An aspartate gives this site its character: it is the one charged residue on the helix side of an otherwise mostly greasy patch. It belongs to a DUF1327 domain-containing protein from Escherichia, and the binder facing it is a nanobody, a single antibody domain that makes contact mainly through three loops, CDR1, CDR2 and CDR3.

The target sequence is: MKKYDMTVKSLNLENENVGAVLVVCSSQTPSIPLFTIRIDIERQEDVNLSFYELLALKKAATLIQQIADDLAVTA
The starting nanobody is: QVQLVESGGGSAQPGGSLRLSCAVSGSPYKVYRMGWFRQAPGKQRELVARIIRRGGATNYADSVKGRFTISRDNGWNTVYLQSNSLKPEDSAVYYCNVLLIDSPSSDIEDYWGQGTQVTVSS

In silico complex, binder last:
Amino acid sequence: MKKYDMTVKSLNLENENVGAVLVVCSSQTPSIPLFTIRIDIERQEDVNLSFYELLALKKAATLIQQIADDLAVTA
Amino acid sequence: QVQLVESGGGSAQPGGSLRLSCAVSGSPYKVYRMGWFRQAPGKQRELVARIIRRGGATNYADSVKGRFTISRDNGWNTVYLQSNSLKPEDSAVYYCNVLLIDSPSSDIEDYWGQGTQVTVSS
Repeated sequence: MKKYDMTVKSLNLENENVGAVLVVCSSQTPSIPLFTIRIDIERQEDVNLSFYELLALKKAATLIQQIADDLAVTA
Repeated sequence: QVQLVESGGGSAQPGGSLRLSCAVSGSPYKVYRMGWFRQAPGKQRELVARIIRRGGATNYADSVKGRFTISRDNGWNTVYLQSNSLKPEDSAVYYCNVLLIDSPSSDIEDYWGQGTQVTVSS
């Protein structure tokens, strides 16, 4: 059973990039955001919004893992 | 409006040096991490160097260790890459990457520069 949800809140299409905002919530209190993540995604030809949503989720998860790894080393 | 302005790219001879700069402005958040990535034609973007504000830890790609040095100003508004003993395989577009985290909200923002070309003649 998952305890947290991460969802794409918005995709802002710009000339060269897509700005994605993701929200992390507890599954038990989904209306109360814990934090947000904003990332840049390279704009690509011939892809739909579902592609960007999936890529945003993968990139955000990777970023969170990198931060956690950084803290474990310096702690 | 966060803005990243990269400079310092260009052409060099083998064994030469270049200093890349990336100035970060327009952010109310604190810089957590700054870094440089590069991408050569037909290759995936790869980490070159990064520096973490907490503790000042640095990480380098094996291919640049001992030749490249990442640094920043005291205010963490500009990150530098001193690239010495340049080789033709260092030719690529170099991208600045900045990770910002807002304390106390813990909101996370990750930004990329538009890239600057480095060309080392063979």

Numbering simply runs along each chain, without an antibody numbering scheme. The structures and the binding outcomes here are all computed, not measured, so read every effect as a prediction.

The aspartate is the target's Asp70. In the starting model, the binder's Arg33 (CDR1) forms a salt bridge with it and a hydrogen bond to the target's Gln66. Nearby, the binder's Tyr32 (CDR1) and Leu99 (CDR3) lie against the target's Ile67, and Leu99 also reaches Leu63. Farther along CDR3, the binder's Ile108 and Asp110 pair backbone to backbone with a target strand running from Phe35 to Asp40.

Each candidate below changes the working design, the best one so far. A candidate predicted to bind better replaces it with all its mutations; any other is dropped whole. When mutations arrive together, the outcome belongs to the set.

Note on p.Arg50Ala, p.Arg54Ser, p.Leu99Phe and p.Ile108Phe: predicted binding goes down, and by a wide margin. In the working design, Ile108 sits against the target's Phe35, Ile37 and Ile67, while Leu99 covers Leu63 and Ile67. The two CDR2 arginines only graze the target. The model finds no reliable pose for the candidate, so its new contacts can't be read. One possible reason is size, since two bulky rings replace smaller side chains in the greasy part of the site.

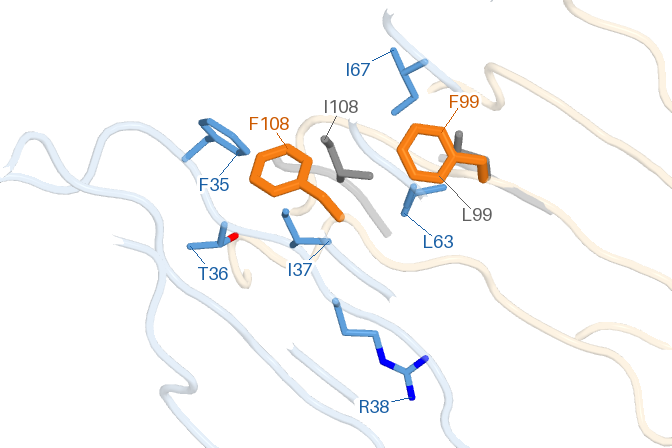
The binder mutations p.Ile108Phe and p.Leu99Phe laid onto the working design's pose, with old side chains in gray, new ones in orange and the target's Phe35, Ile37, Leu63 and Ile67 among the residues in blue. Only one of the repeated predictions is pictured each time, with dashes for its possible hydrogen bonds; a bond that most other predictions lack is treated as absent in the text.

Against the working design, p.Arg33Phe, p.Arg54Leu, p.Leu99Arg and p.Ile108Leu together likely lose on binding, heavily. Arg33 is the residue paired with the target's Asp70, and phenylalanine can't keep that salt bridge. The mutation at 99 may matter more: it probably sets a positive charge against the target's greasy Leu63 and Ile67. Again no dependable pose emerges to check this.

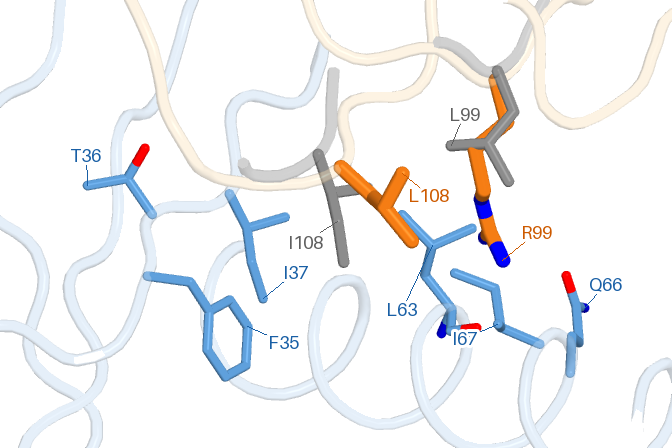
The binder mutations p.Ile108Leu and p.Leu99Arg laid onto the working design's pose, near the target's Phe35, Ile37, Leu63 and Ile67.

With p.Leu99Asp, p.Asp110Thr and p.Tyr111Gln in place, the target is predicted to be engaged far worse than by the working design. Asp110 pairs through its backbone with the target's Arg38 and Asp40 and lies against Ile39 and Leu63; Tyr111 rests on Arg38. Leu99 again faces Leu63 and Ile67, where an aspartate's charge is likely a poor match. The modelled pose is too uncertain to say which contacts survive.

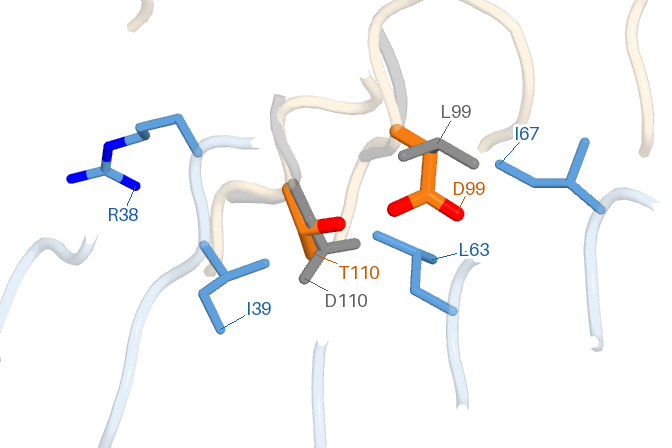
The binder mutations p.Asp110Thr and p.Leu99Asp laid onto the working design's pose, near the target's Arg38, Ile39, Leu63 and Ile67.

Flagging p.Arg33Thr, p.Leu99Phe and p.Asp110Glu: probably much looser than the working design. Threonine gives up the charge that Arg33 offers the target's Asp70, phenylalanine enlarges the side chain facing Leu63 and Ile67, and glutamate keeps the acid at 110 but lengthens it. With no trustworthy pose, the contacts don't show which change does the damage.

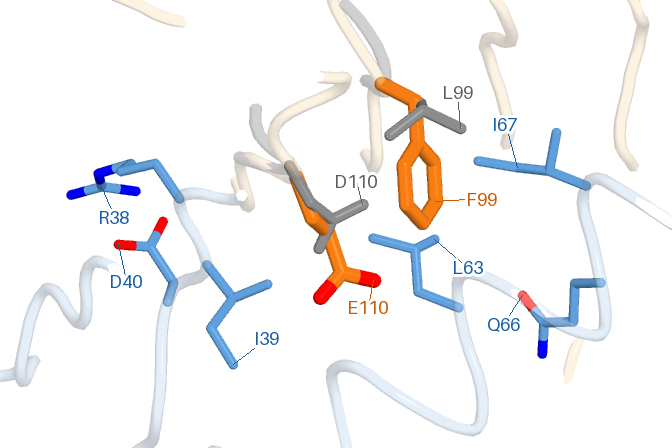
The binder mutations p.Asp110Glu and p.Leu99Phe laid onto the working design's pose, near the target's Arg38, Ile39, Leu63 and Ile67.

Note on p.Arg50Met and p.Asp107Val: predicted binding goes down sharply. Asp107, in CDR3, hydrogen-bonds to the target's Thr36, both to its side chain and to its backbone, and valine's side chain can't do the same. Arg50, in CDR2, only brushes the target's Asp70, but methionine removes a positive charge close to that acid, which may contribute. The pair isn't separated here, and the pose is unreliable.

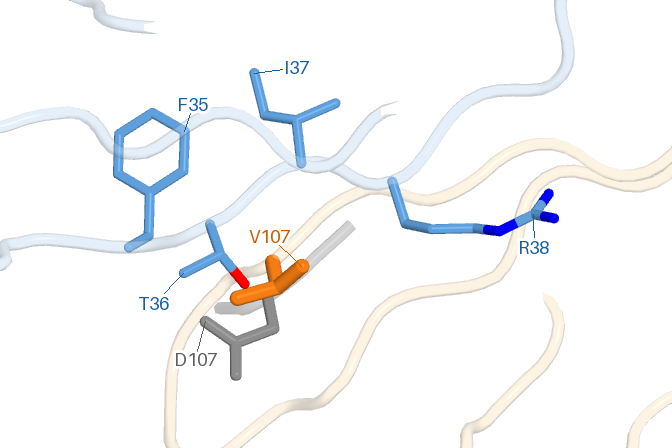
The binder mutation p.Asp107Val laid onto the working design's pose, near the target's Phe35, Thr36, Ile37 and Arg38.

Against the working design, the set p.Ile52Asp, p.Ser106Ile and p.Tyr111Phe likely loses on binding by a large margin. Ile52, in CDR2, lies against the target's Asp70. An aspartate there would bring two negative charges together, a likely source of repulsion. Ser106 touches the target's Phe35 and Thr36 only lightly, and Tyr111 loses just its hydroxyl. The model offers no firm pose.

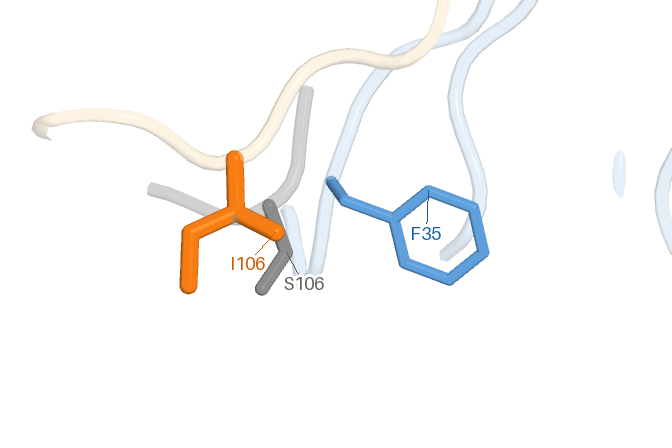
The binder mutation p.Ser106Ile laid onto the working design's pose, near the target's Phe35.

With p.Arg50Gln, p.Ile101Tyr, p.Ser106Arg and p.Asp107Ser in place, the target is predicted to be engaged far worse than by the working design. Glutamine is polar but neutral, so position 50 no longer offers Asp70 a positive charge, one plausible part of the loss. In CDR3, Ile101 and Ser106 make only light contact before the change, whereas Asp107 holds the target's Thr36. What replaces those contacts remains unclear, because the pose isn't resolved.

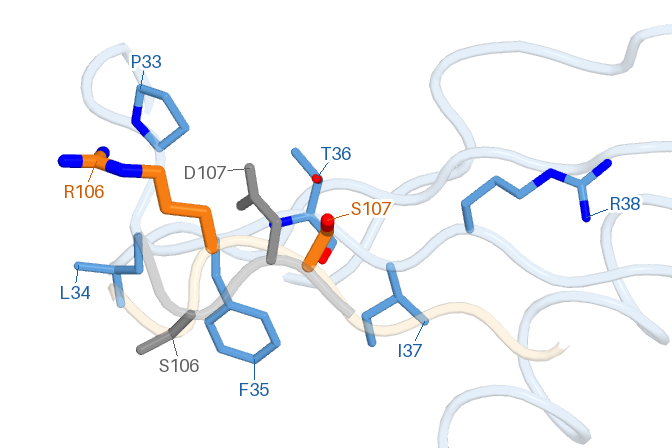
The binder mutations p.Asp107Ser and p.Ser106Arg laid onto the working design's pose, near the target's Leu34, Phe35, Thr36 and Arg38.

Flagging p.Tyr32Phe, p.Ser106Asn, p.Asp107Tyr and p.Asp110Lys: probably far looser than the working design. Phenylalanine keeps the aromatic ring that Tyr32 lays on the target's Ile67. The change at 110 is more drastic, because it swaps a negative charge for a positive one beside the target's Arg38, and like charges probably repel. No pose is solid enough to confirm it, and Asp107's bonds to Thr36 are at stake too.

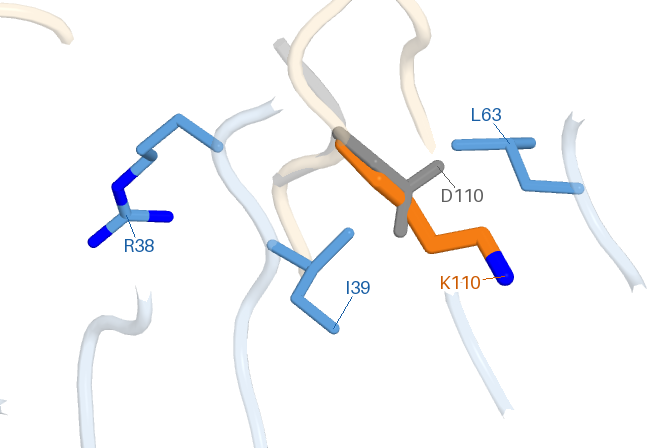
The binder mutation p.Asp110Lys laid onto the working design's pose, near the target's Arg38, Ile39 and Leu63.

Note on p.Tyr32Val, p.Ala57Met, p.Leu99Thr and p.Ser105Thr: predicted binding goes down a long way. Tyr32 and Leu99 both cover the target's Ile67 in the working design, while Ala57 and Ser105 sit at the fringes. Threonine is more polar than leucine, so it is probably a weaker partner for Leu63 and Ile67. The candidate's own contacts can't be read with confidence.

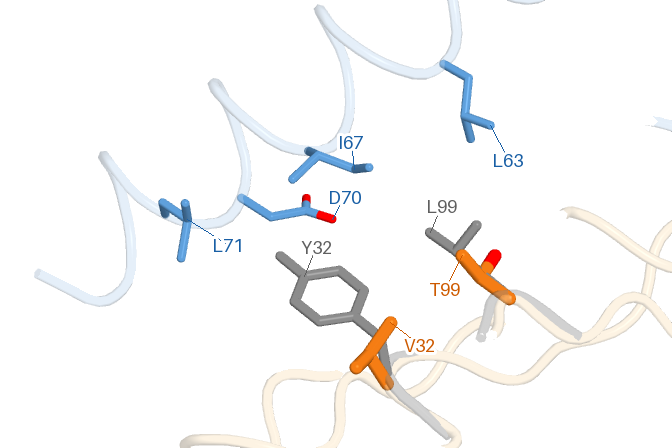
The binder mutations p.Tyr32Val and p.Leu99Thr laid onto the working design's pose, near the target's Leu63, Ile67, Asp70 and Leu71.

Against the working design, p.Tyr32Ile, p.Arg54Tyr, p.Ile108Glu and p.Tyr111Val likely lose on binding, again by a lot. Ile108 is surrounded by the target's Phe35, Ile37 and Ile67, and a charged glutamate likely suits such greasy company badly. Tyr32 and Tyr111 also lose their aromatic rings, over Ile67 and Arg38 respectively. The modelling gives no settled arrangement for the new side chains.

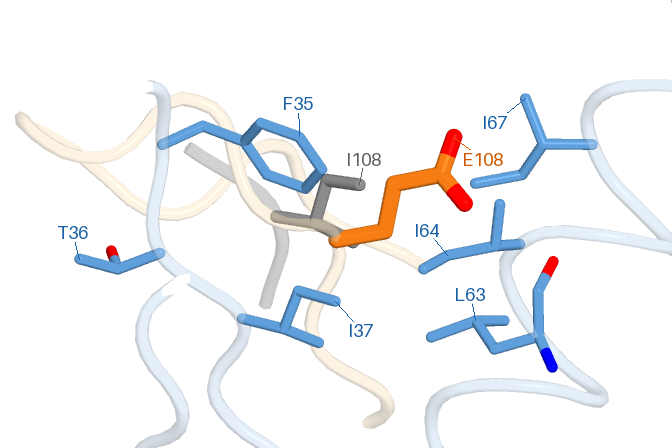
The binder mutation p.Ile108Glu laid onto the working design's pose, near the target's Phe35, Ile37, Leu63 and Ile67.

With p.Tyr32Arg and p.Asp110Tyr in place, the target is predicted to be engaged worse than by the working design, a plain drop rather than a severe one. Tyrosine removes the negative charge at 110, near the target's Arg38, which may weaken that end of the interface. Arginine at 32 replaces a ring resting on Ile67. Without a reliable pose, the two effects can't be told apart.

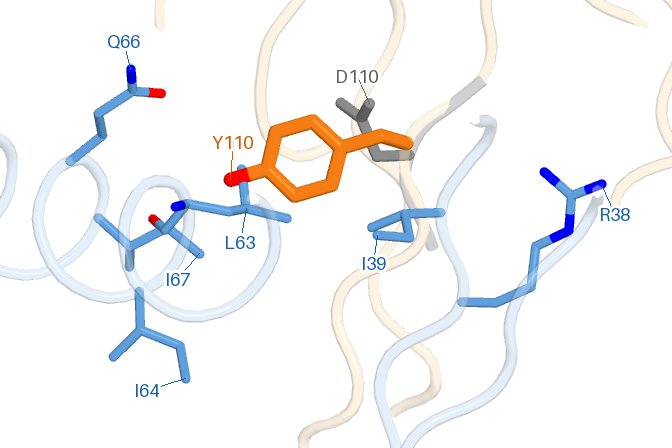
The binder mutation p.Asp110Tyr laid onto the working design's pose, near the target's Arg38, Ile39, Leu63 and Ile67.

Flagging p.Ile52Val, p.Leu99Ile, p.Ile101Leu and p.Asp110Thr: probably much looser than the working design. Three of these trade one greasy side chain for a similar one, at positions facing the target's Asp70, Leu63 and Ile67. The fourth takes away the acid near Arg38 and is the largest chemical change, so it is a reasonable suspect. It isn't proven, since the set is tested whole and its pose is uncertain.

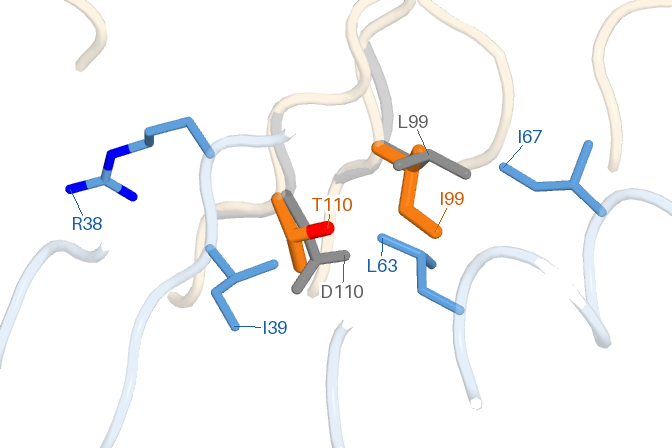
The binder mutations p.Asp110Thr and p.Leu99Ile laid onto the working design's pose, near the target's Arg38, Ile39, Leu63 and Ile67.

Note on p.Tyr32His and p.Asp110Glu: predicted binding goes down steeply. Both changes look mild. Histidine is still a ring that could cover the target's Ile67, and glutamate is still an acid near Arg38. The contacts don't explain so large a fall, and the model gives no dependable pose to examine.

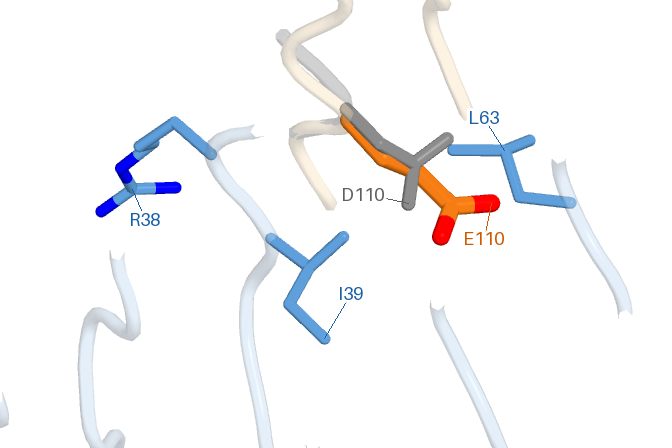
The binder mutation p.Asp110Glu laid onto the working design's pose, near the target's Arg38, Ile39 and Leu63.

Against the working design, p.Arg33Trp with p.Met34Leu likely wins on binding. Arg33's salt bridge with the target's Asp70 and its hydrogen bond to Gln66 disappear. In their place, Trp33 lies across the target's Leu63, Gln66 and Ile67. A large aromatic surface probably suits this greasy stretch of helix. Position 34 has no steady contact with the target before or after, so its share is unknown. Both mutations are carried forward.

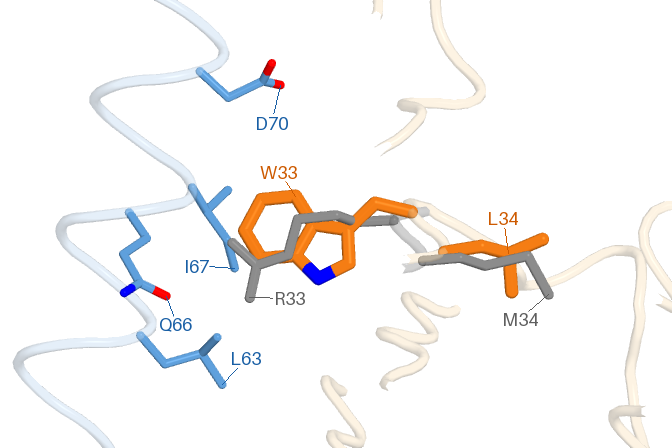
The binder mutations p.Arg33Trp and p.Met34Leu, near the target's Leu63, Gln66, Ile67 and Asp70.

With p.Arg54Asn and p.Asp110Asn in place, the target is predicted to be engaged far worse than by the updated working design. Arg54 now lies along the target's Leu71, and asparagine is shorter. At 110, asparagine is close to aspartate in size but neutral, so losing the charge near Arg38 may be what hurts. The pose is again unreliable, and both mutations are dropped.

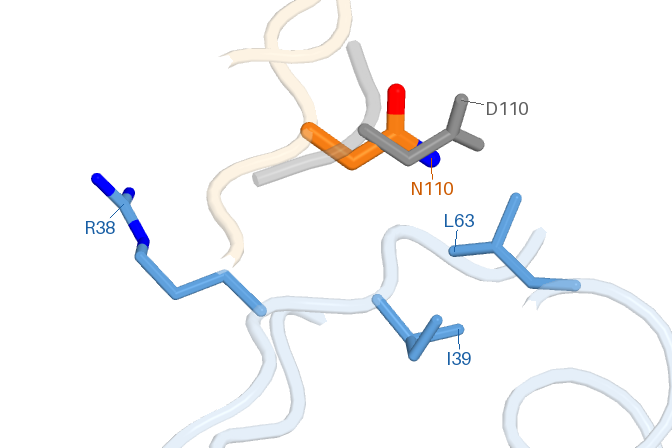
The binder mutation p.Asp110Asn, near the target's Arg38, Ile39 and Leu63.

Flagging p.Tyr32His, p.Asp107Val and p.Asp110Glu: probably tighter than the working design. His32 keeps the hydrogen bond to the target's Asp70 that Tyr32 makes in this background, and touches Leu71 as well as Ile67. Val107 gives up the hydrogen bonds to Thr36. Glu110 keeps its backbone pairing with Arg38 and gains a salt bridge with the target's Lys59, perhaps because its side chain is longer. Some contacts from Tyr111 and Trp112 are lost. All three mutations have appeared in failed candidates, so their effect seems to depend on what accompanies them. They now join the working design.

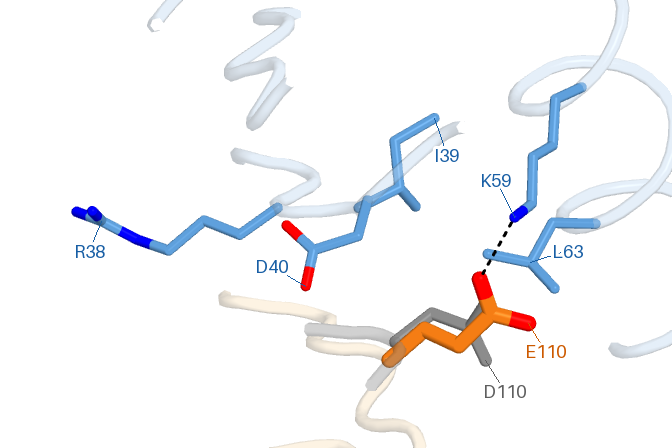
The binder mutation p.Asp110Glu, near the target's Arg38, Asp40, Lys59 and Leu63.

Note on p.Gly56Asp and p.Ser106Pro: predicted binding goes down, moderately. Position 56, in CDR2, has no steady contact either way. Pro106 keeps what Ser106 has, namely contact with the target's Phe35 and a backbone pairing with Thr36. Contacts to Arg38 even increase, so the contacts don't explain the loss. The working design stands.

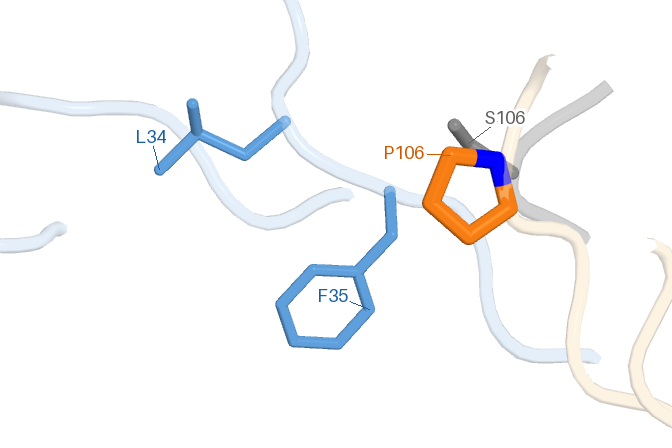
The binder mutation p.Ser106Pro, near the target's Leu34 and Phe35.

Against the working design, p.Pro28Thr with p.Glu110Asp likely loses on binding, by a plain margin. Position 28 has no steady contact with the target. Asp110 keeps the backbone pairing with Arg38 and rests on Leu63, but the salt bridge with the target's Lys59 is gone. The shorter acid may simply not reach it, which could account for some of the drop. Neither mutation is kept.

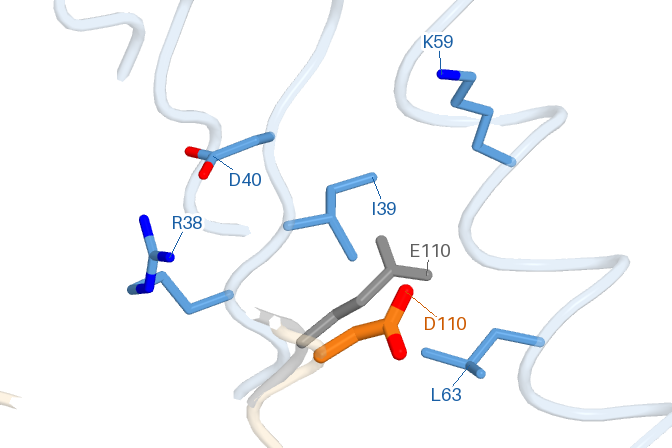
The binder mutation p.Glu110Asp, near the target's Arg38, Asp40, Lys59 and Leu63.

With p.Trp33Ser, p.Gly56Asp, p.Ala57Arg and p.Leu99Val in place, the target is predicted to be engaged better than by the working design. Ser33 makes no steady contact, so the tryptophan's packing is lost. Val99 still covers the target's Leu63 and Ile67. The new Arg57 hydrogen-bonds to the backbone of Asp70 and lies against Val73, while the unchanged Arg50 now forms a salt bridge with Asp70. More positive charge around that acid probably helps. Glu110 loses its salt bridge with Lys59, and Asp56 touches nothing steadily. All four mutations are carried forward.

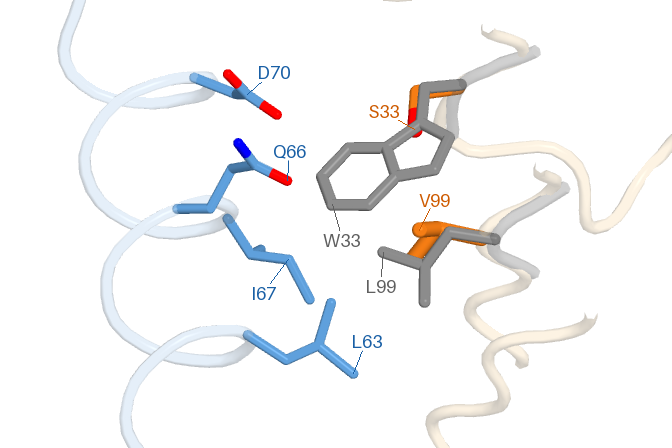
The binder mutations p.Leu99Val and p.Trp33Ser, near the target's Leu63, Gln66, Ile67 and Asp70.

This last candidate is the overall best, predicted to bind far better than the starting nanobody, with an interface modelled confidently. Its sequence is: QVQLVESGGGSAQPGGSLRLSCAVSGSPYKVHSLGWFRQAPGKQRELVARIIRRGDRTNYADSVKGRFTISRDNGWNTVYLQSNSLKPEDSAVYYCNVVLIDSPSSVIEEYWGQGTQVTVSS

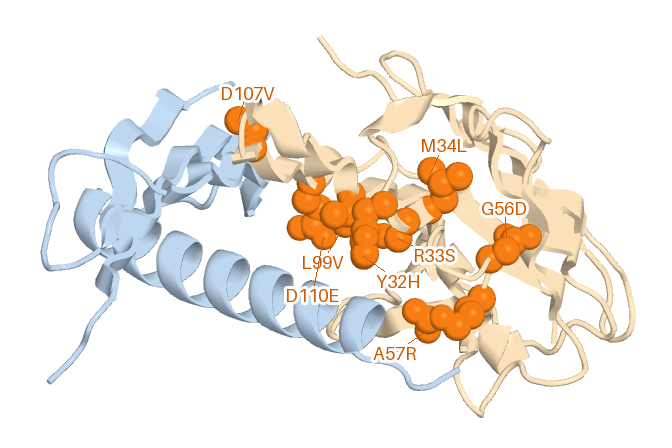
The whole final complex, with the target in pale blue, the nanobody in pale orange and the side chains that differ from the start shown as orange spheres.

What the predictions favor is a binder that meets two surfaces at once. Around the target's Asp70, they favor positive charge from CDR2. Arg50 and Arg57 both engage it in the final model, Arg54 bonds to the backbone of Leu71, and every candidate that replaces Arg50 or Arg54 does worse, though always alongside other changes. Ile52 also belongs here, and a negative charge in its place looks unwise. At position 32, histidine or tyrosine can serve, but histidine's benefit depends on its companions.

Over the target's Leu63 and Ile67, position 99 wants a compact greasy side chain. Leucine and valine both appear in working designs, while charged, polar or bulkier aromatic replacements appear only in losing sets. So does isoleucine, which means greasiness alone is no guarantee. Ile108 is best left alone, since it faces Phe35 and Ile67 and pairs with the strand through its backbone.

Along that strand, position 110 favors an acid near Arg38. Neutral or positive replacements always come with losses, and the choice between aspartate and glutamate depends on context. The salt bridge with Lys59 is not essential, since the final model lacks it. Ser106 is also safest unchanged, although the contacts don't say why.

Other positions are more forgiving. Arginine, tryptophan and serine all occur at 33 in successive working designs, and valine at 107 is tolerated in the right background despite losing its bonds to Thr36. The general lesson is to protect the greasy core and the strand pairing, add positive charge near Asp70, and judge each mutation in the company it keeps.